User: The target is the alpha subunit of integration host factor, a bacterial DNA-bending protein. Its sequence is: MTLTKAHIVEALFAQNIFTKPESAQIIDTLFELIKQSLQNGEEVLIRGFGKFSVREKQGRRGRNPQTGEQMTLAPRKVVTYKCSNVLRAGMNGRDE

The starting binder is an antibody Fv: VH: EVKLLESGPGLVAPSESLSITCTISGFLNIFSEVSWIRQPPGKGLEWLGVIRPLDFKRFNSLFKSRLSITRDNSKSQVFLEMDSLQTDDTAMYYCAKADLDIPMAYWGQGTSVTVSS VL: EIVMTQSPKFMSTSIGDRVNITCKATQNVGNFLTWYQQKPGQSPQALIFLASLRNTGVPARFTGSGSGTDFTLTINNVKSEDLADYFCLQHYNPEFTFGSGTKLEIK

Where does it sit?

Expert: The modelled site spans a helix around Leu33, strands and loops carrying Glu42, Arg47 and Lys82, and the region from Ser84 onward. Binder residues are marked VH or VL and numbered sequentially along each chain; all others are the target's. Every structure and binding outcome here is a computational estimate, and none has been measured.

User: How does VH Asp101Gly/VL Phe32Leu change binding?

Expert: It is predicted to erode binding severely. VH Asp101, in CDR-H3, lies against Ser84 and hydrogen-bonds to Asn85, while VL Phe32 grazes Val86. Glycine cannot supply those side-chain bonds, but the variant has no reliable pose and the two effects cannot be separated. The starting design remains the baseline.

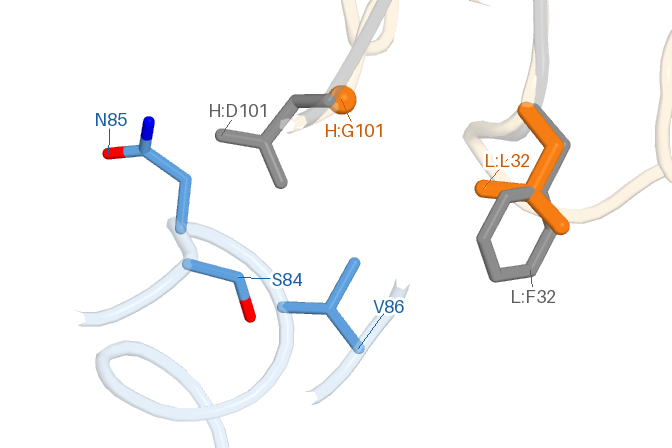
VH Asp101Gly/VL Phe32Leu overlaid on the earlier pose near Ser84, Asn85 and Val86, with old side chains gray, new ones orange and target residues blue. Throughout, dashed lines are the polar contacts of just the one model drawn; the description keeps to bonds found in a majority of the models.

User: Is VH Leu54Tyr/Asp101Ser a good or bad idea?

Expert: Bad, by prediction: affinity drops sharply and no convincing complex emerges. VH Leu54, in CDR-H2, only brushes Leu33. Serine at VH 101 is shorter than aspartate and uncharged, so it may fail to hold Asn85, though the tyrosine could also contribute.

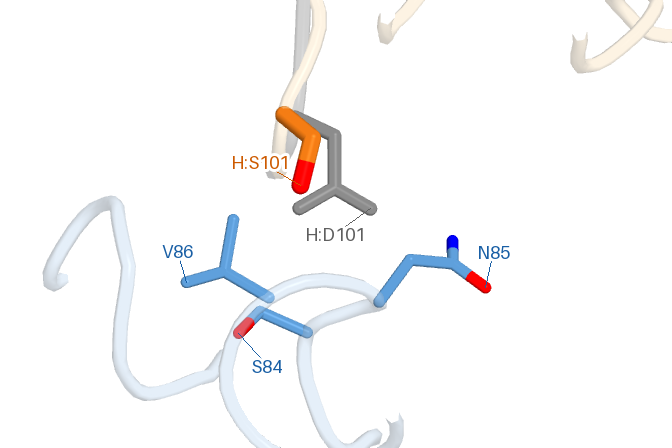
VH Asp101Ser overlaid on the earlier pose beside Ser84, Asn85 and Val86.

User: Suppose we introduce VH Phe27Tyr/Asn29His/Leu100Asp. What happens?

Expert: Predicted binding decreases greatly. In CDR-H1, VH Phe27 rests against Glu42 and Glu43, and VH Asn29 hydrogen-bonds to Glu42 and the Glu43 backbone. VH Leu100 covers Gly50, Lys82 and Ser84. With all three changed and the pose uncertain, no single cause stands out.

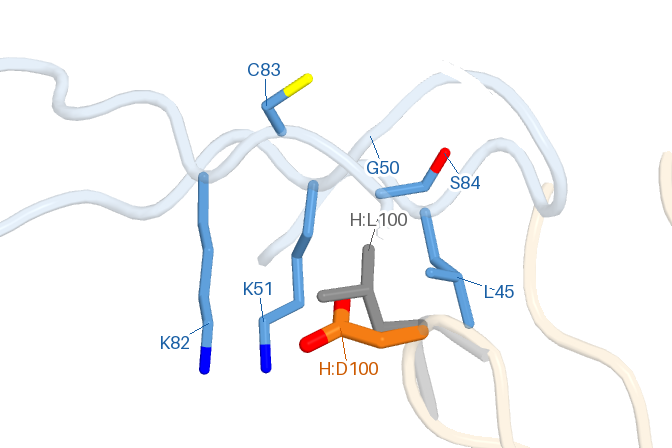
VH Leu100Asp overlaid on the earlier pose near Gly50, Lys51, Lys82 and Ser84.

User: Does VL Asn31Phe/Leu53Phe damage the interface?

Expert: No, it is predicted to benefit binding. VL Asn31, in CDR-L1, has no stable contact, whereas phenylalanine there lies against Arg94, whose charged group suits an aromatic face. VL 53 meets Asn85 with either side chain. The VL Leu50 backbone also gains a hydrogen bond to Arg94, VH Asp101 gains one to Ser84, and VL Phe32 settles against Val86. Both substitutions enter the baseline.

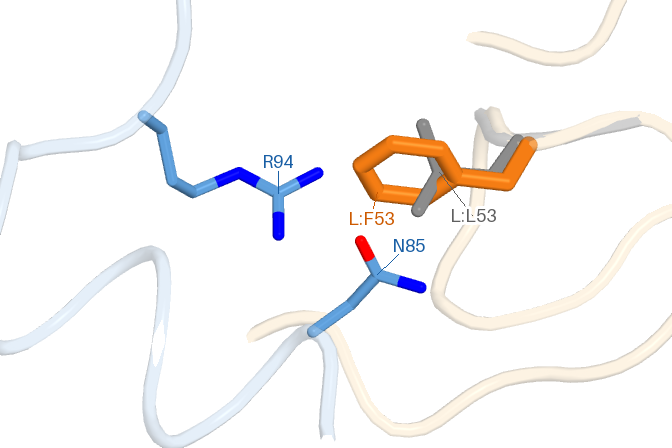
VL Leu53Phe with Asn85 and Arg94.

User: What is the expected outcome of VH Asn29Lys/Leu100Asp?

Expert: Probably much diminished binding, with no dependable pose. Lysine might seem suited to Glu42, but it may not reproduce the short hydrogen bonds of VH Asn29. VH Leu100, now also touching Leu45, changes too, so this pair alone cannot settle the cause.

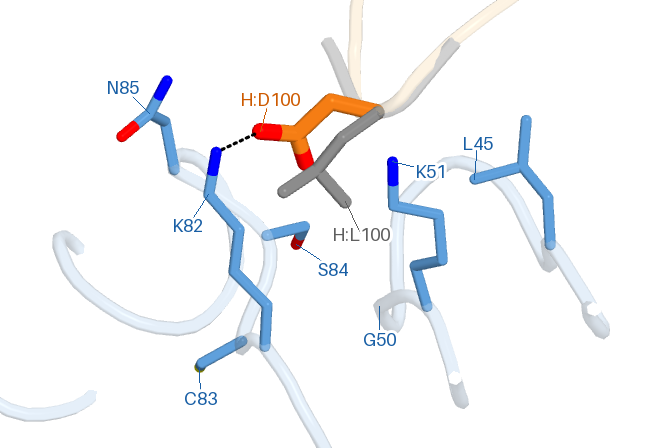
VH Leu100Asp among Leu45, Gly50, Lys51, Lys82 and Ser84.

User: What does VH Asn29Gly/Pro53Arg do to binding?

Expert: It erodes predicted binding heavily, leaving the antibody's placement unresolved. Glycine removes the side chain that meets Glu42 and Glu43. Arginine replaces a CDR-H2 proline that skims Leu45, adding bulk and charge by a hydrophobic residue. Either could be responsible.

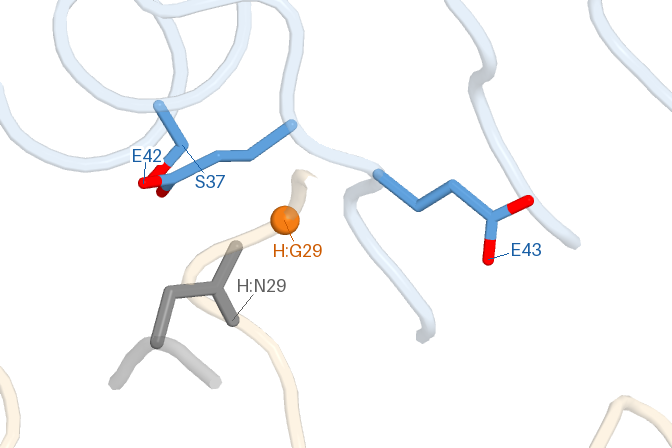
VH Asn29Gly overlaid on the earlier pose near Ser37, Glu42 and Glu43.

User: Good idea or bad: VL Phe31Gln?

Expert: Bad; predicted binding drops. Glutamine gives up the contact with Arg94 and only grazes Val86. Hydrogen bonds from VL Leu50 and VL Ser52 to Arg94 disappear, as does that from VH Asp101 to Ser84. This lone substitution suggests the ring holds Arg94 where its other partners can reach it.

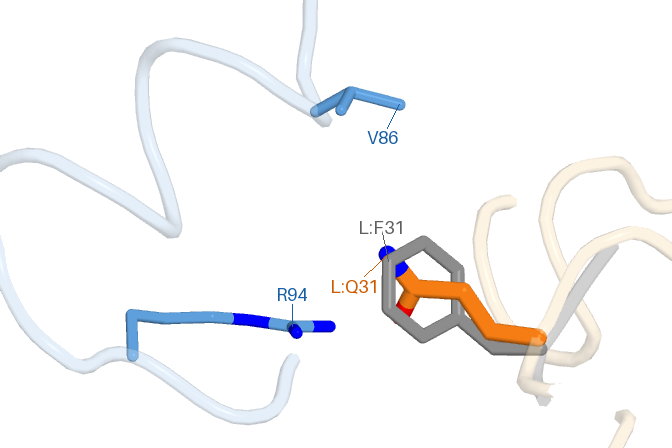
VL Phe31Gln with Val86 and Arg94.

User: What happens if we introduce VH Ile30Val/Asp101Asn?

Expert: Modelled binding decreases steeply, and no credible pose is found. VH Ile30 has no consistent target contact. Asparagine keeps the shape of VH Asp101 but loses its charge and swaps an acceptor for a donor, which may upset the bonds to Ser84 and Asn85. The valine's share is unknown.

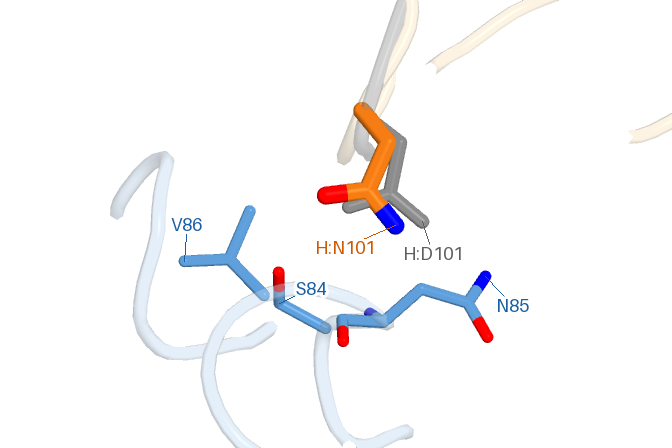
VH Asp101Asn overlaid on the earlier pose beside Ser84, Asn85 and Val86.

User: Would VH Phe27Tyr/Asp101Tyr harm the interface?

Expert: Yes, binding likely suffers badly, and the model cannot place the antibody with confidence. One tyrosine adds a hydroxyl near Glu42 and Glu43. The other puts a large ring where aspartate bonds to Ser84 and Asn85, plausibly the greater disruption.

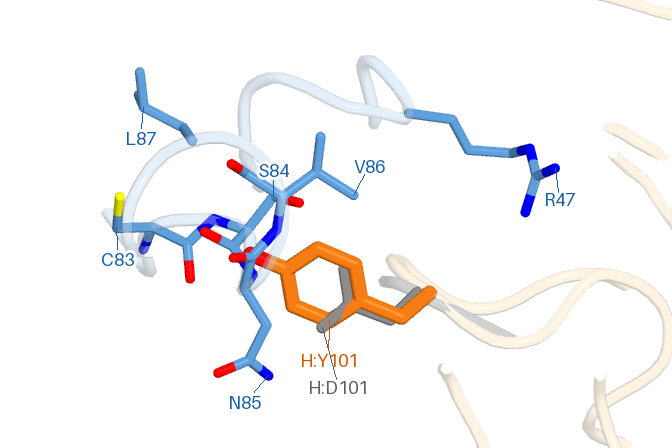
VH Asp101Tyr overlaid on the earlier pose near Arg47 and Cys83 through Leu87.

User: What should we expect from VH Asp101Pro/VL Phe49Ile?

Expert: Probably far weaker binding, without a trustworthy pose. Proline offers Ser84 and Asn85 no side-chain hydrogen bonds and constrains the loop. VL Phe49, a framework residue, has only glancing contact with Asn85, but its replacement may matter too.

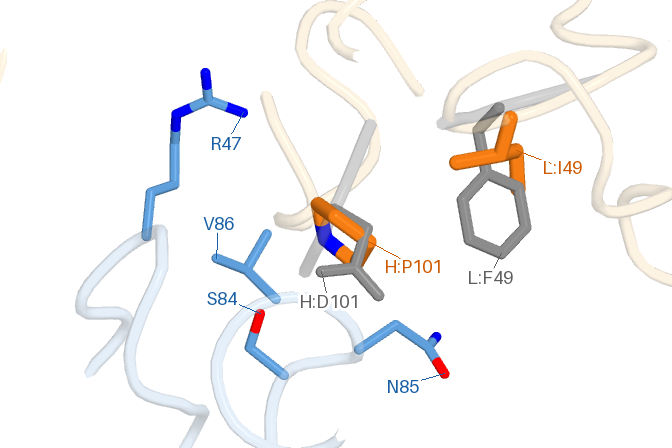
VH Asp101Pro/VL Phe49Ile overlaid on the earlier pose near Arg47, Ser84, Asn85 and Val86.

User: How does binding respond to VH Glu33Asp with VL Phe31Ile/Ser52Tyr?

Expert: It erodes in the prediction. The shorter VH Asp33 keeps the salt bridge to Arg47 but no longer lies against it. VL Tyr52 still hydrogen-bonds to Arg94, while VL Ile31 loses hold of the target. The VL Leu50 bond to Arg94 and the VH Asp101 bond to Ser84 vanish, as with glutamine, hinting that hydrophobicity alone cannot replace the ring.

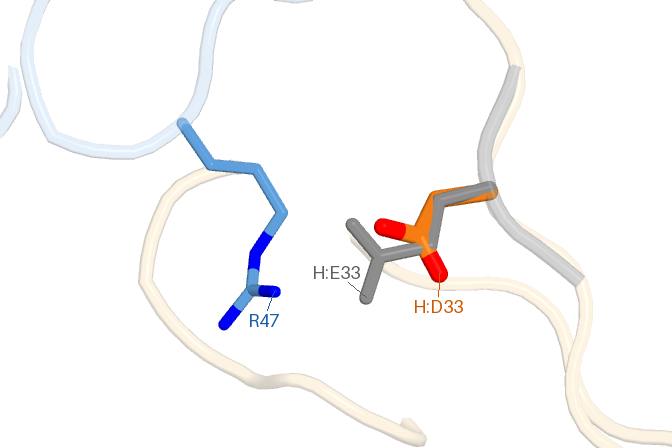
VH Glu33Asp with Arg47.

User: Is VH Leu100Ile with VL Phe53Leu/Asn93Ser good or bad?

Expert: Neither, really. Predicted binding holds steady. VH Ile100 covers much the same patch, trading Leu45 for Cys83 and adding a backbone hydrogen bond with Gly48. VL Leu53 still meets Asn85, and VL 93 stays off the target. VH Pro103 gains contact with Arg47, but hydrogen bonds to Ser84 and Arg94 are lost, so the changes may cancel. The baseline stays.

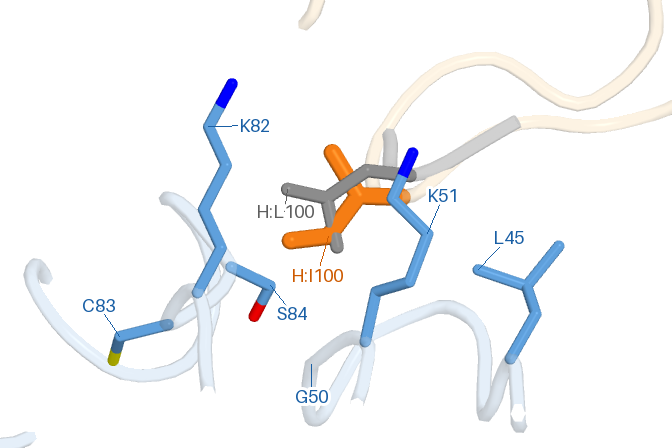
VH Leu100Ile among Leu45, Gly50, Lys82, Cys83 and Ser84.

User: Suppose we introduce VH Leu100Asp alone.

Expert: Predicted binding increases, and this becomes the baseline. Aspartate gives up leucine's contacts with Leu45, Gly50 and Ser84 but forms salt bridges with Lys51 and Lys82, which apparently more than compensate. This also points to VH Asn29Lys as the problem when those two substitutions are paired.

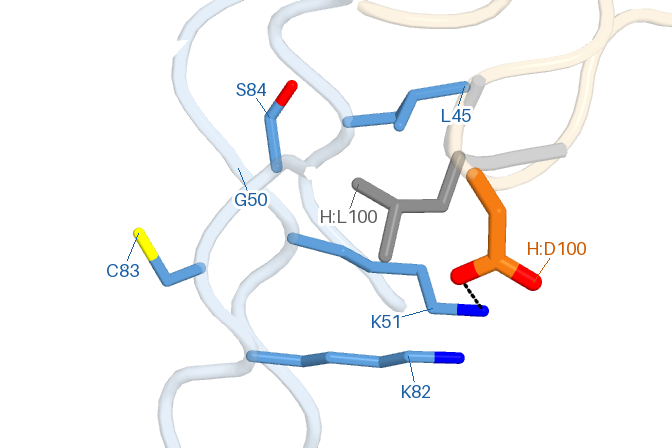
VH Leu100Asp with Leu45, Gly50, Lys51, Lys82 and Ser84.

User: Does VH Phe31Trp/Asp100Ile with VL Leu50Gly hurt the interface?

Expert: No, binding likely benefits. VH Trp31 keeps phenylalanine's hydrophobic contacts with Leu30, Leu33, Ile34 and Val44 and adds a hydrogen bond to Ser37. VH Ile100 exchanges the salt bridges for broad contact with Leu45, Gly50, Lys51, Lys82 and Ser84, plus the Gly48 backbone bond. VL Gly50 sheds contacts with Asn85 and Val86 but keeps its backbone bond to Arg94.

Elsewhere, VL Phe31 reaches Glu96 and VH Asp101 meets Val86, while VH Asn29 loses its bond to Glu42 and VH Asp101 its bond to the Asn85 side chain. The credit cannot be divided, and all three substitutions join the baseline.

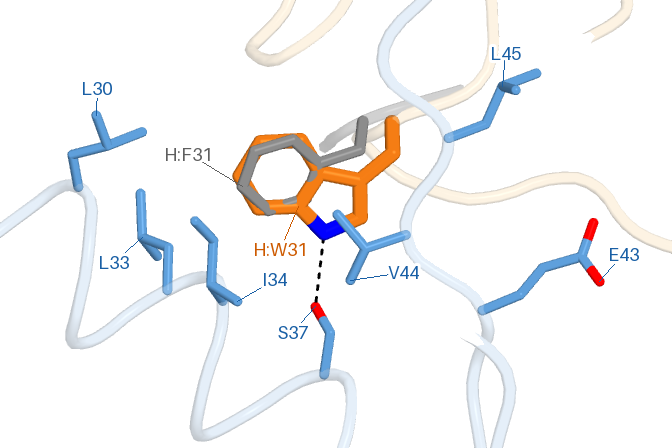
VH Phe31Trp with Leu30, Leu33, Ile34, Ser37 and Val44.

User: What is the expected outcome of VH Asp101His?

Expert: Probably greatly diminished binding, with no clear pose. Aspartate here hydrogen-bonds to Ser84 and the backbones of Asn85 and Val86. A compact carboxylate suits backbone amides at the start of a helix, and histidine presumably cannot match that fit.

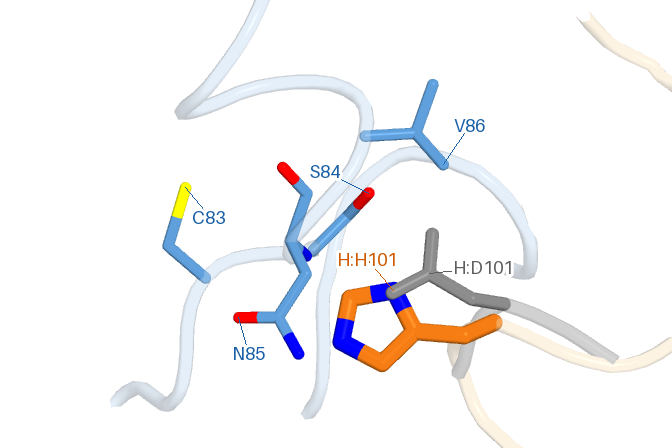
VH Asp101His overlaid on the earlier pose beside Cys83 through Val86.

User: How does VH Pro53Met affect binding?

Expert: It leaves predicted binding about as is. Proline skims Leu45 and methionine skims Ile46, so neither seems to contribute much. The baseline keeps proline.

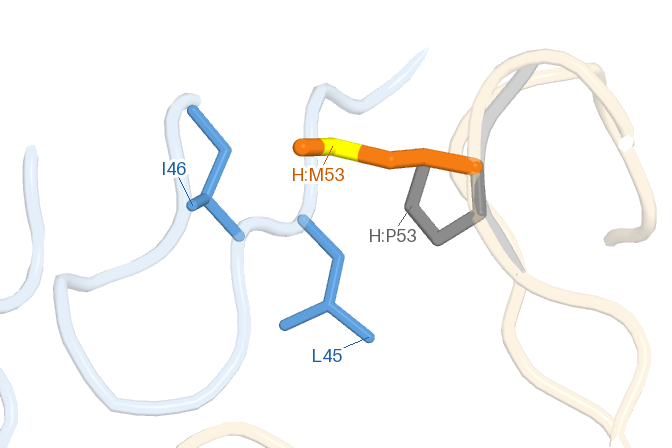
VH Pro53Met with Leu45 and Ile46.

User: Good or bad: VH Ala98Met with VL Phe31Lys/His91Trp?

Expert: Bad; predicted binding falls sharply. VH Met98 and VL Trp91 both press against Arg47, which their predecessors only brush. VL Lys31 trades contacts with Arg94 and Glu96 for a salt bridge to Asp95. Meanwhile VH Glu33 stops lying against Arg47, VH Ile100 loses its Gly48 bond, and VH Asp101 loses contact with Val86. Crowding around Arg47, the missing ring, or both may be responsible.

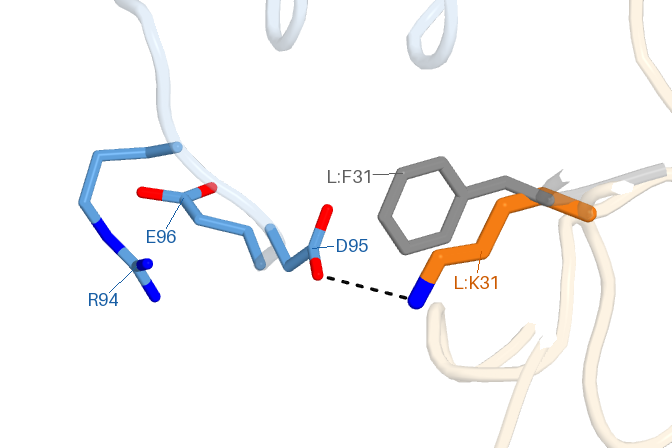
VL Phe31Lys with Arg94, Asp95 and Glu96.

User: What happens if we introduce VH Asp101Leu?

Expert: Predicted binding decreases drastically, and the pose becomes unreliable. Leucine is similar in size and branching to aspartate, but its side chain cannot hydrogen-bond to Ser84 or the Asn85 and Val86 backbones. Shape alone appears insufficient.

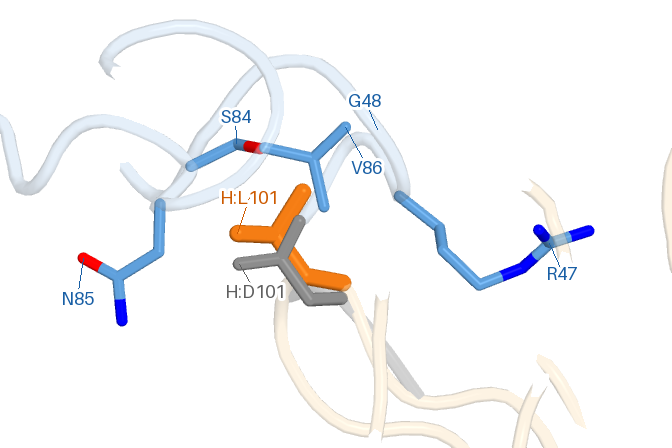
VH Asp101Leu overlaid on the earlier pose near Arg47, Gly48, Ser84, Asn85 and Val86.

User: Which design is best overall, and what does this target want?

Expert: The best carries VH Phe31Trp/Leu100Ile and VL Asn31Phe/Leu50Gly/Leu53Phe. It is predicted to bind far better than the start, with a confidently modelled interface. Its sequences are: VH: EVKLLESGPGLVAPSESLSITCTISGFLNIWSEVSWIRQPPGKGLEWLGVIRPLDFKRFNSLFKSRLSITRDNSKSQVFLEMDSLQTDDTAMYYCAKADIDIPMAYWGQGTSVTVSS VL: EIVMTQSPKFMSTSIGDRVNITCKATQNVGFFLTWYQQKPGQSPQALIFGASFRNTGVPARFTGSGSGTDFTLTINNVKSEDLADYFCLQHYNPEFTFGSGTKLEIK

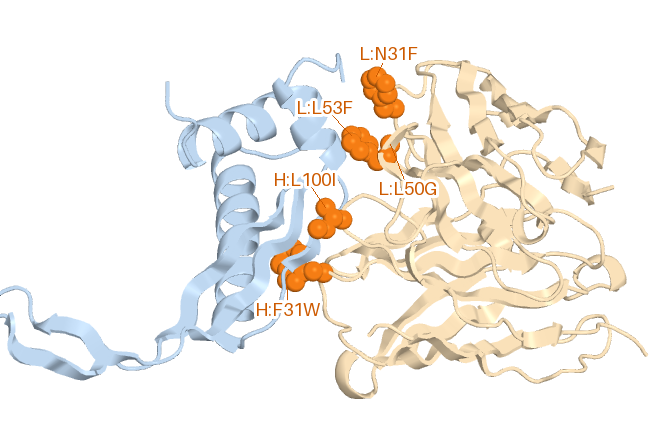
The whole final complex, with the target pale blue, the binder pale orange and side chains that differ from the start as orange spheres.

The predictions favor aspartate at VH 101, facing Ser84, Asn85 and Val86. Every design replacing it fares far worse, although only histidine and leucine appear alone. They also favor phenylalanine at VL 31 against Arg94, supported by hydrogen bonds from VL 50 and VL 52.

VH 100 accepts either an acid pairing with Lys51 and Lys82 or a branched hydrophobic side chain covering that patch. The best design also has a large aromatic at VH 31 against the hydrophobic patch around Leu33, asparagine at VH 29 bonding to the Glu43 backbone, and glutamate at VH 33 pairing with Arg47.

The predictions argue against replacing VH Asp101 or VH Asn29, removing the ring at VL 31 and, more tentatively, adding bulk around Arg47.